# Fitting a nanobody to an HTH OST-type domain

The surface covered in this study was a mostly helical patch of an HTH OST-type domain-containing protein, made up of two helical stretches and the loop residues following each. The binder was a nanobody (VHH).

Target sequence, possibly a single domain of the protein: MQLSEGTGHSESPESATEYLRSAVEASSDDNGWASLSNVGGLIVKRYPDFDARTYGYAKLSKLIRSLDAFELCSSHTQGKQAVLYVREKKHYD

Starting nanobody: DVQLQASGGGSVQAGGSLRLSCVASQNIDRFLALGWYRQVPGSQRERVALISDFGTKIAGSVEGRFTISRDNAKNSIYLQMNNLKPEDSAVYYCRAADFRSYWGQGTQVTVSS

Modelled complex:
Amino acid sequence: MQLSEGTGHSESPESATEYLRSAVEASSDDNGWASLSNVGGLIVKRYPDFDARTYGYAKLSKLIRSLDAFELCSSHTQGKQAVLYVREKKHYD
Amino acid sequence: DVQLQASGGGSVQAGGSLRLSCVASQNIDRFLALGWYRQVPGSQRERVALISDFGTKIAGSVEGRFTISRDNAKNSIYLQMNNLKPEDSAVYYCRAADFRSYWGQGTQVTVSS
């Protein structure tokens, strides 16, 4: 018997997928790419109780990597941290 | 539960115009994204136009010809389609999204040459 208090998550990852799908669509360019900072900012603005830890992940990027619906890519600019971009996969068949 | 009703499709000759309407059963200000998508048989649904907190976005293939707009008082979004081409023929779907996506039933647009 496992107490939920010790695991740090209480929701299925599938419910996070729908939040993320909507936020990515709202933030994305014509090619479907959205910066992770825009996606995260929009979610916090509209859903202030959202937390990747609810799904068992310390960071939003790790939660997104765990989901098949999305792809991540990064860009590296000299003197800056890599910027993460997320896109919903276009083909689900 | 949110319901979307799309209308305004029809047949038109190339160069013509149509205006699609989509009425939502709830206040459209609540949604993260409002948009129009289209699909031809055998292809995946593609985004045509979007309104979000980041402004409006129009697909490059219809830029300069299509315009998306909203009327909050009527809980409606619109797609104005000008200078229509045969390749614009498709079923057009409206979408409203917050923590879920809601889709209209579709309205057929047919452009003859």

Every structure and outcome here came from computation, and none was measured in a laboratory. Residues are numbered sequentially along each chain, without an antibody numbering scheme. Each mutant was built on the best design so far, called the template, and compared with it. The first template had no reliably predicted binding position.

## 1. p.Asp53Trp

This mutant was predicted to bind the target less strongly than the template. It replaced a small acidic side chain in CDR2 with a large aromatic one. Neither design docked convincingly, so no contact could explain the decline.

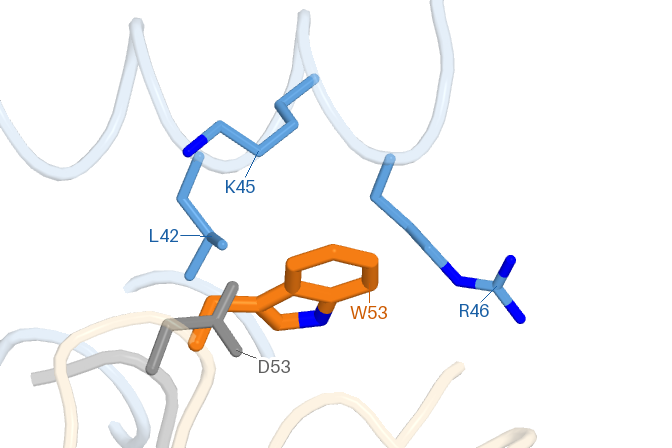
Close-up of p.Asp53Trp, with the old side chain gray, the new one orange, and target Leu42, Lys45 and Arg46 blue. These views use one predicted model apiece and draw its polar contacts as dashes; the description keeps to bonds found in a majority of the models.

## 2. p.Asp53Phe

For p.Asp53Phe, binding was expected to be weaker than the template's. A smaller ring at the same CDR2 position also left the complex unresolved. Both aromatic mutations had added bulk and removed a negative charge, and either effect could have mattered.

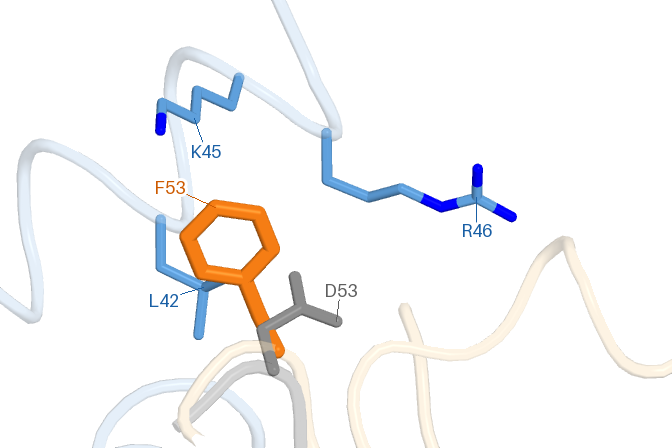
Close-up of p.Asp53Phe with target Leu42, Lys45 and Arg46.

## 3. p.Phe99Met

In the prediction, p.Phe99Met seemed neutral for binding. A flexible hydrophobic chain replaced a rigid ring in CDR3, but the nanobody's placement remained uncertain and the template was kept.

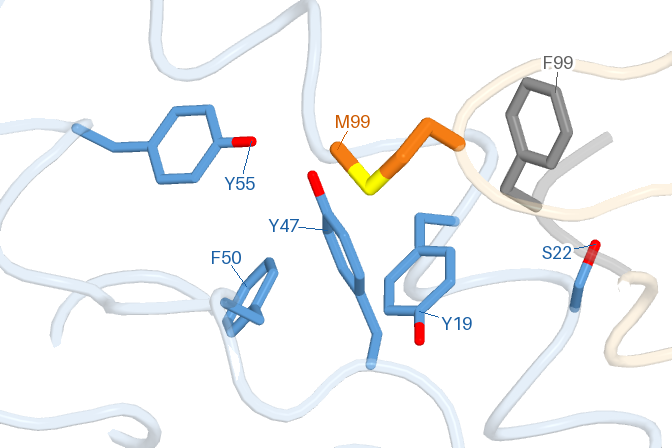
Close-up of p.Phe99Met with target Tyr19, Ser22, Tyr47, Phe50 and Tyr55.

## 4. p.Asp53Thr + p.Arg100Ser

With the template as the baseline, this pair lowered predicted affinity. Small hydroxyl-bearing residues replaced an acid in CDR2 and a base in CDR3. No dependable complex emerged, and the two effects could not be separated.

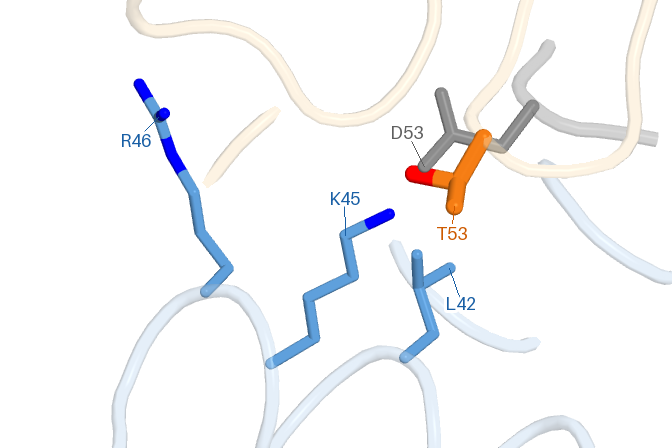
Close-up of p.Asp53Thr with target Leu42, Lys45 and Arg46.

## 5. p.Ser52Arg + p.Ala97Ser

Of the template and this mutant, the better predicted binder was the template. CDR2 had gained a long, positive side chain and CDR3 a small polar one. With the docking still unsettled, the cause remained unknown.

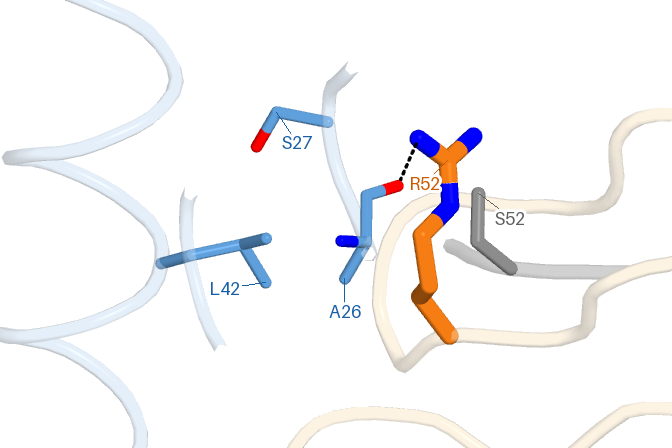
Close-up of p.Ser52Arg with target Ala26, Ser27 and Leu42.

## 6. p.Lys57Tyr

The p.Lys57Tyr mutant appeared, as modelled, to bind less strongly than the template. It traded a flexible, positive side chain in CDR2 for a neutral ring, and gave no trustworthy contacts to interpret.

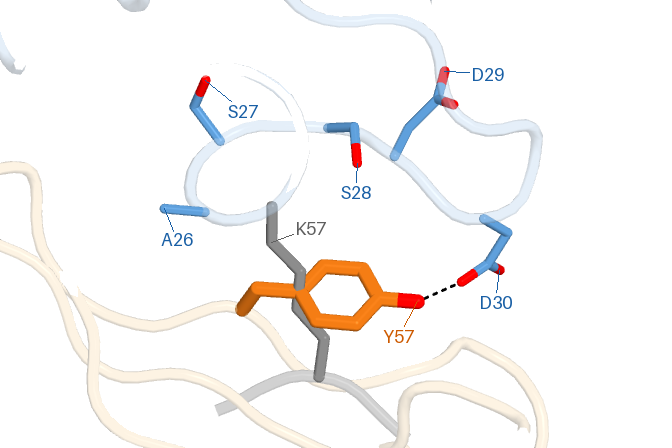
Close-up of p.Lys57Tyr with target residues Ala26 through Asp30.

## 7. p.Asp53Tyr + p.Phe54Trp

For this double mutant, weaker binding than the template's was expected. Neighbouring CDR2 residues both grew, again without a well-defined complex. The result echoed the earlier aromatics at position 53, although Trp54 could also have contributed.

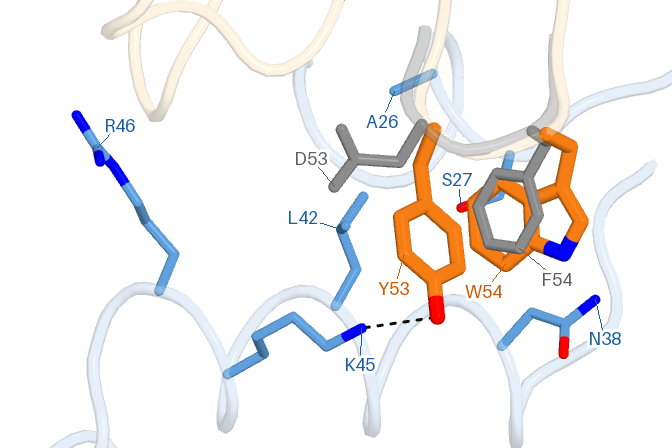
Close-up of p.Asp53Tyr + p.Phe54Trp with target Ala26, Ser27, Asn38, Leu42, Lys45 and Arg46.

## 8. p.Phe31Trp + p.Lys57Thr

Together, these mutations seemed to hurt predicted binding. One enlarged a CDR1 ring, and the other put a short, neutral residue in place of the CDR2 lysine. The binding position stayed unclear, and neither could be singled out.

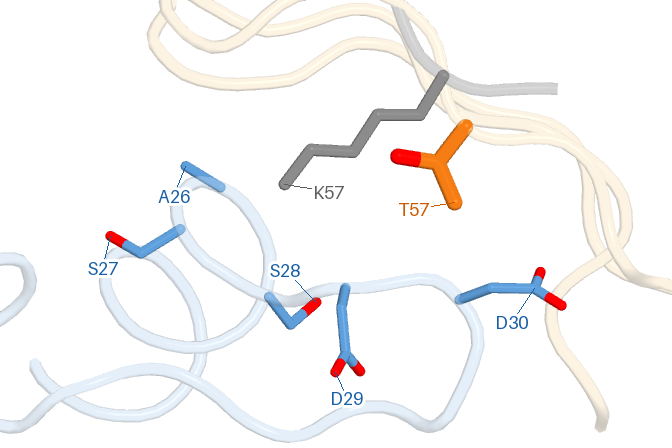
Close-up of p.Lys57Thr with target residues Ala26 through Asp30.

## 9. p.Lys57Arg + p.Ala97Val

Relative to the template, this pair greatly raised predicted affinity, and the mutant became the new template. The nanobody now took up a well-defined position. In CDR2, Arg57 lay against the target's loop residue Ser28 and hydrogen-bonded to its backbone. In CDR3, Val97 rested on the target's helical Ser22.

Arginine keeps lysine's charge while offering more hydrogen-bond donors, which suits exposed backbone carbonyls. Valine adds a compact nonpolar surface. Both plausibly helped, but neither was tested alone.

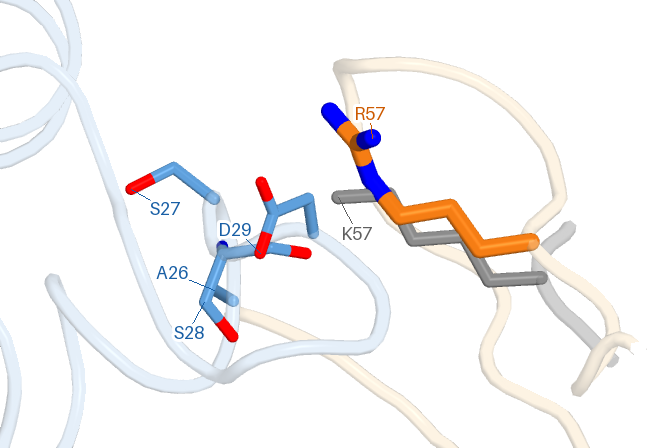
Close-up of p.Lys57Arg with target Ala26, Ser27, Ser28 and Asp29.

## 10. p.Asp98Lys

Between p.Asp98Lys and the template, the prediction favored the template. In CDR3, Lys98 kept the aspartate's backbone hydrogen bond to target Ser22 and added one to target Tyr47. In the framework, Arg45 gained contact with target Tyr92, while Gly60 lost its backbone hydrogen bond to target Asp30. The charge reversal may have been unwelcome on a patch containing the target's Lys45 and Arg46.

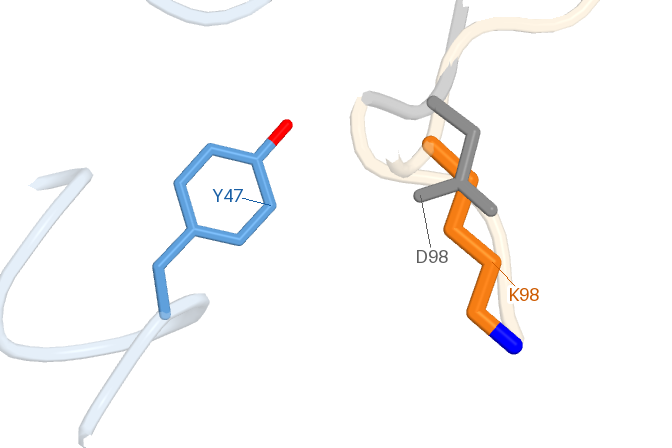
Close-up of p.Asp98Lys with target Tyr47.

## 11. p.Phe54Tyr

This mutant was modelled as binding less strongly than the template. The CDR2 ring still lay against the target's Ser27, Asn38 and Leu42, and its new hydroxyl hydrogen-bonded to the backbone of the last two. However, binder Ser52 no longer rested on target Ala26. Burying a hydroxyl costs its bonds to water, and the new bonds may not have repaid that cost.

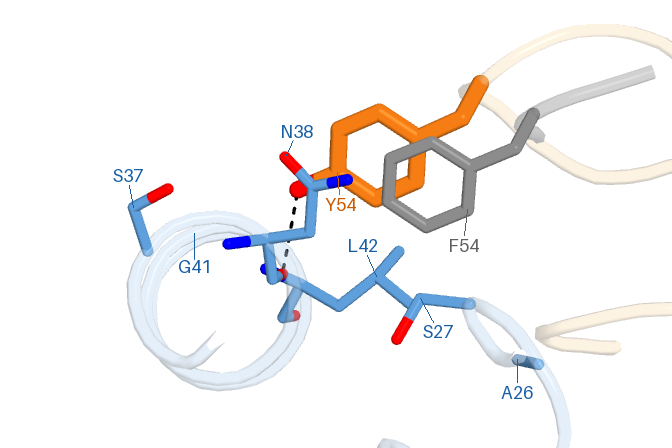
Close-up of p.Phe54Tyr with target Ala26, Ser27, Ser37, Asn38, Gly41 and Leu42.

## 12. p.Leu32Arg + p.Arg95Gln

For this pair, binding was expected to be far weaker than the template's. Leu32 in CDR1 had nestled against the target's Ser22, Leu42 and Arg46, while Arg95 in CDR3 had lain against target Glu25 and formed a salt bridge with it. The mutant no longer docked reliably. A positive charge at a hydrophobic contact beside target Arg46 could explain this, as could the loss of the salt bridge, or both.

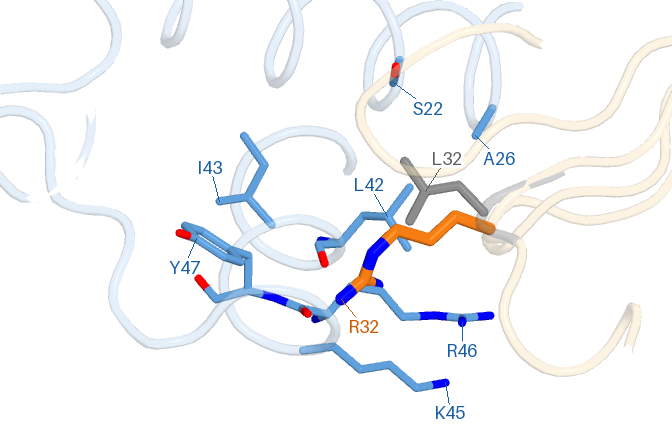
Close-up of p.Leu32Arg, with the mutant laid onto the template's pose, showing target Ser22, Ala26, Leu42, Ile43, Lys45, Arg46 and Tyr47.

## 13. p.Ser52Asn

By prediction, p.Ser52Asn seemed to help binding, and it joined the template. In CDR2, Asn52 kept the serine's hydrogen bond to the backbone of target Ala26 but no longer nestled against that residue. Nearby, Asp53 came to rest on target Lys45, and Arg57 gained contact with target Ser27, including a hydrogen bond to its backbone.

There were losses too: the backbone hydrogen bond from binder Phe31 to target Arg46, and both the Tyr37 hydrogen bond and the Arg47 salt bridge to target Glu25. The longer amide may have seated CDR2 well enough to outweigh them.

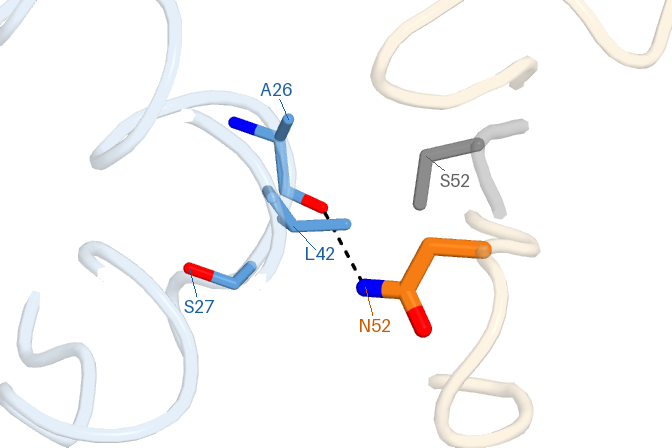
Close-up of p.Ser52Asn with target Ala26, Ser27 and Leu42.

## 14. p.Phe99Leu

Against the template, p.Phe99Leu raised predicted affinity and was carried forward. Like the phenylalanine, this CDR3 leucine sat against the target's Glu18, Tyr19 and Tyr47, with a backbone hydrogen bond to Tyr47. The unchanged contacts did not explain the gain. A branched chain may simply have fitted better, and methionine's earlier neutral result, in a design that had not docked, could not settle the point.

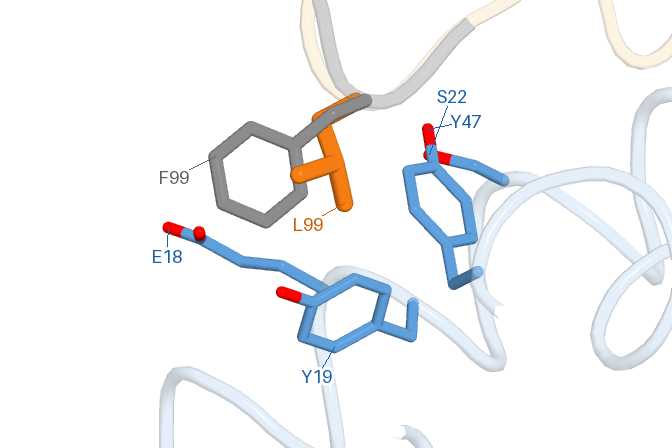
Close-up of p.Phe99Leu with target Glu18, Tyr19, Ser22 and Tyr47.

## 15. p.Asp53Pro

Of the template and p.Asp53Pro, neither was the better predicted binder, so the template stayed. Asp53 had touched target Lys45 and formed a salt bridge with it. Proline gave up the bridge, kept the contact and also reached target Leu42. Its compact, nonpolar ring may have made up for the lost charge pair.

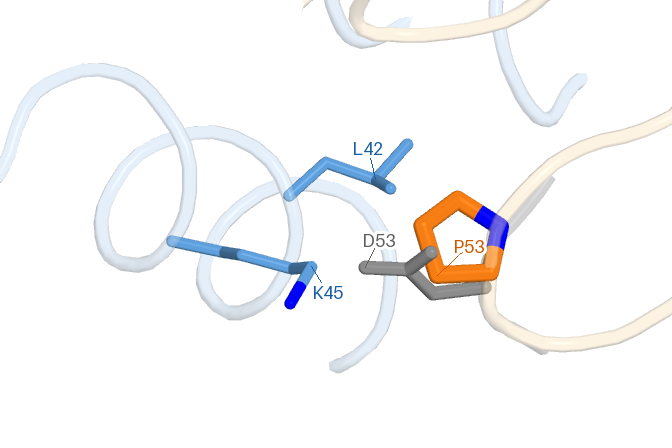
Close-up of p.Asp53Pro with target Leu42 and Lys45.

## 16. p.Ala33Phe

The p.Ala33Phe mutant was predicted to bind less strongly than the template. Alanine had touched target Ala26, and the ring reached Glu25 as well. The rest of CDR1 shifted its contacts: Leu32 lost target Tyr47 and gained Ala26. Backbone hydrogen bonding to target Arg46 passed from binder Arg30 to Asp29 and Phe31, and the close approach of the two arginines ended. The ring was probably too large to fit without disturbing its neighbours.

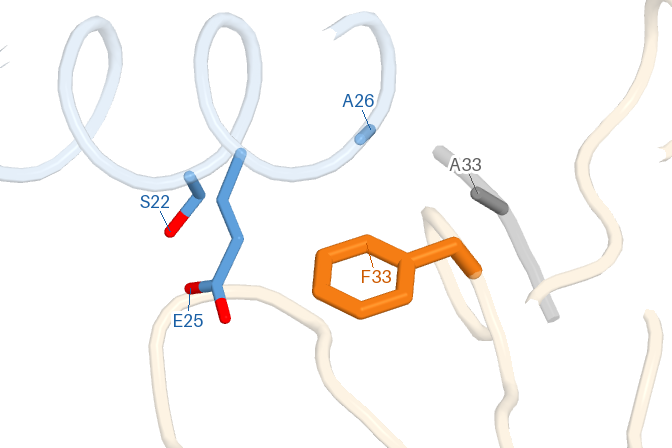
Close-up of p.Ala33Phe with target Ser22, Glu25 and Ala26.

## 17. p.Leu50Phe

For p.Leu50Phe, much weaker binding than the template's was expected. This CDR2 ring covered the target's Ala26 and Ser27, as leucine had. However, binder Arg57 lost its close fit against target Ser27 and Ser28 and its hydrogen bond to the Ser27 backbone. New binder contacts, from Arg47 to the target's Asp29 backbone, Asp53 to its Leu42 and Val97 to its Ser22, did not compensate. The extra bulk may have displaced Arg57.

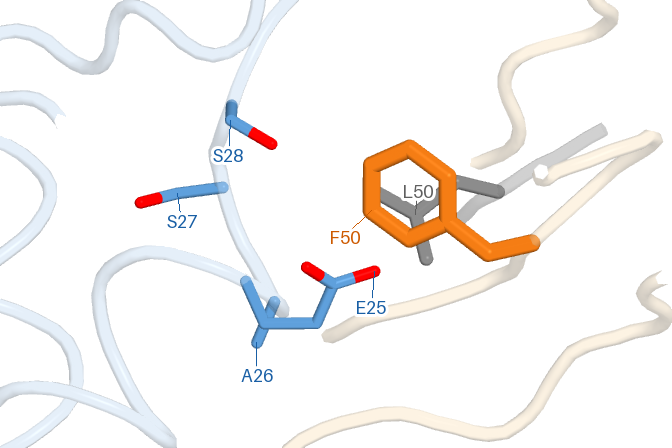
Close-up of p.Leu50Phe with target Glu25, Ala26, Ser27 and Ser28.

## 18. p.Leu50Thr

In the model, p.Leu50Thr seemed to hurt binding severely. The shorter, more polar threonine made no lasting contact where leucine had covered target Ala26 and Ser27. Binder Arg57 again lost its hold on target Ser27, and framework Arg47 lost its hydrogen bond to the target's Glu25 backbone. With larger and smaller residues both faring poorly, leucine appeared to fill this space while keeping Arg57 in place.

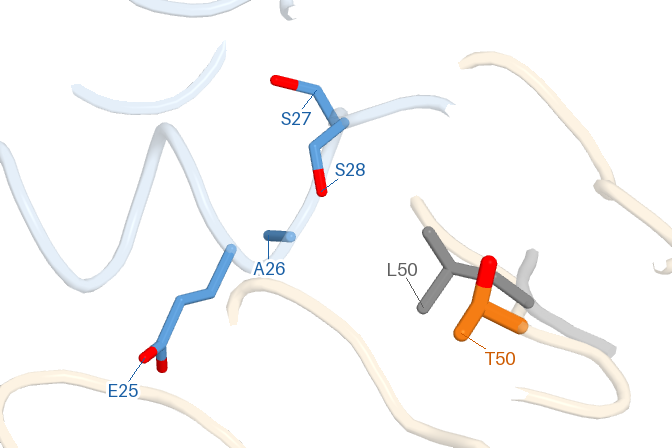
Close-up of p.Leu50Thr with target Glu25, Ala26, Ser27 and Ser28.

## The best design

The best design was mutant 14, carrying p.Ser52Asn + p.Lys57Arg + p.Ala97Val + p.Phe99Leu. It had a confidently modelled interface and was predicted to bind far better than the starting nanobody.

Final sequence: DVQLQASGGGSVQAGGSLRLSCVASQNIDRFLALGWYRQVPGSQRERVALINDFGTRIAGSVEGRFTISRDNAKNSIYLQMNNLKPEDSAVYYCRAVDLRSYWGQGTQVTVSS

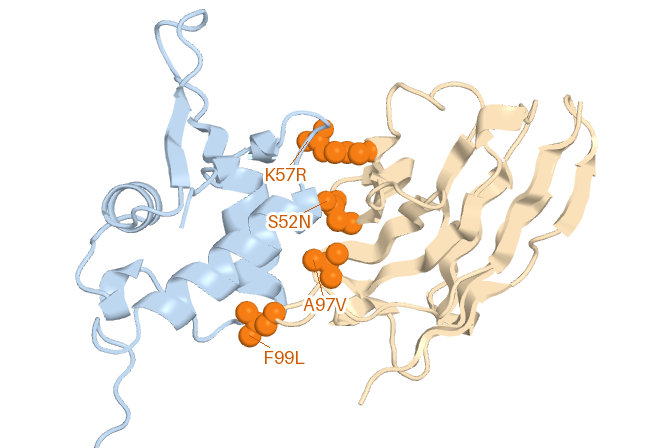
The whole final complex, with the target pale blue, the binder pale orange and side chains that differ from the start as orange spheres.

## What this target wants from a binder

The predictions favored closely fitting nonpolar side chains over the helices. Binder Leu50, Ala33 and Val97 gathered around target Ala26. Leu32 and Phe54 shared target Leu42, and Leu99 lay against target Tyr19 and Tyr47.

They also favored hydrogen-bond donors facing the target's backbone from Glu25 to Ser28, supplied by Asn52, Arg57 and framework Arg47. Opposite charges completed the interface, with binder Arg95 paired to target Glu25, Asp98 to target Arg46 and Asp53 to target Lys45. That last pair seemed replaceable, since proline did about as well.

The changes to avoid, by these predictions, were resizing Leu50, adding bulk at 33, adding a hydroxyl to Phe54, reversing the charge at 98, and combining arginine at 32 with the loss of Arg95. Aromatics at 53 and tyrosine at 57 also fared poorly, though only in designs that never docked reliably. Overall, modest substitutions that preserved neighbouring contacts around CDR2 and CDR3 were favored over large ones.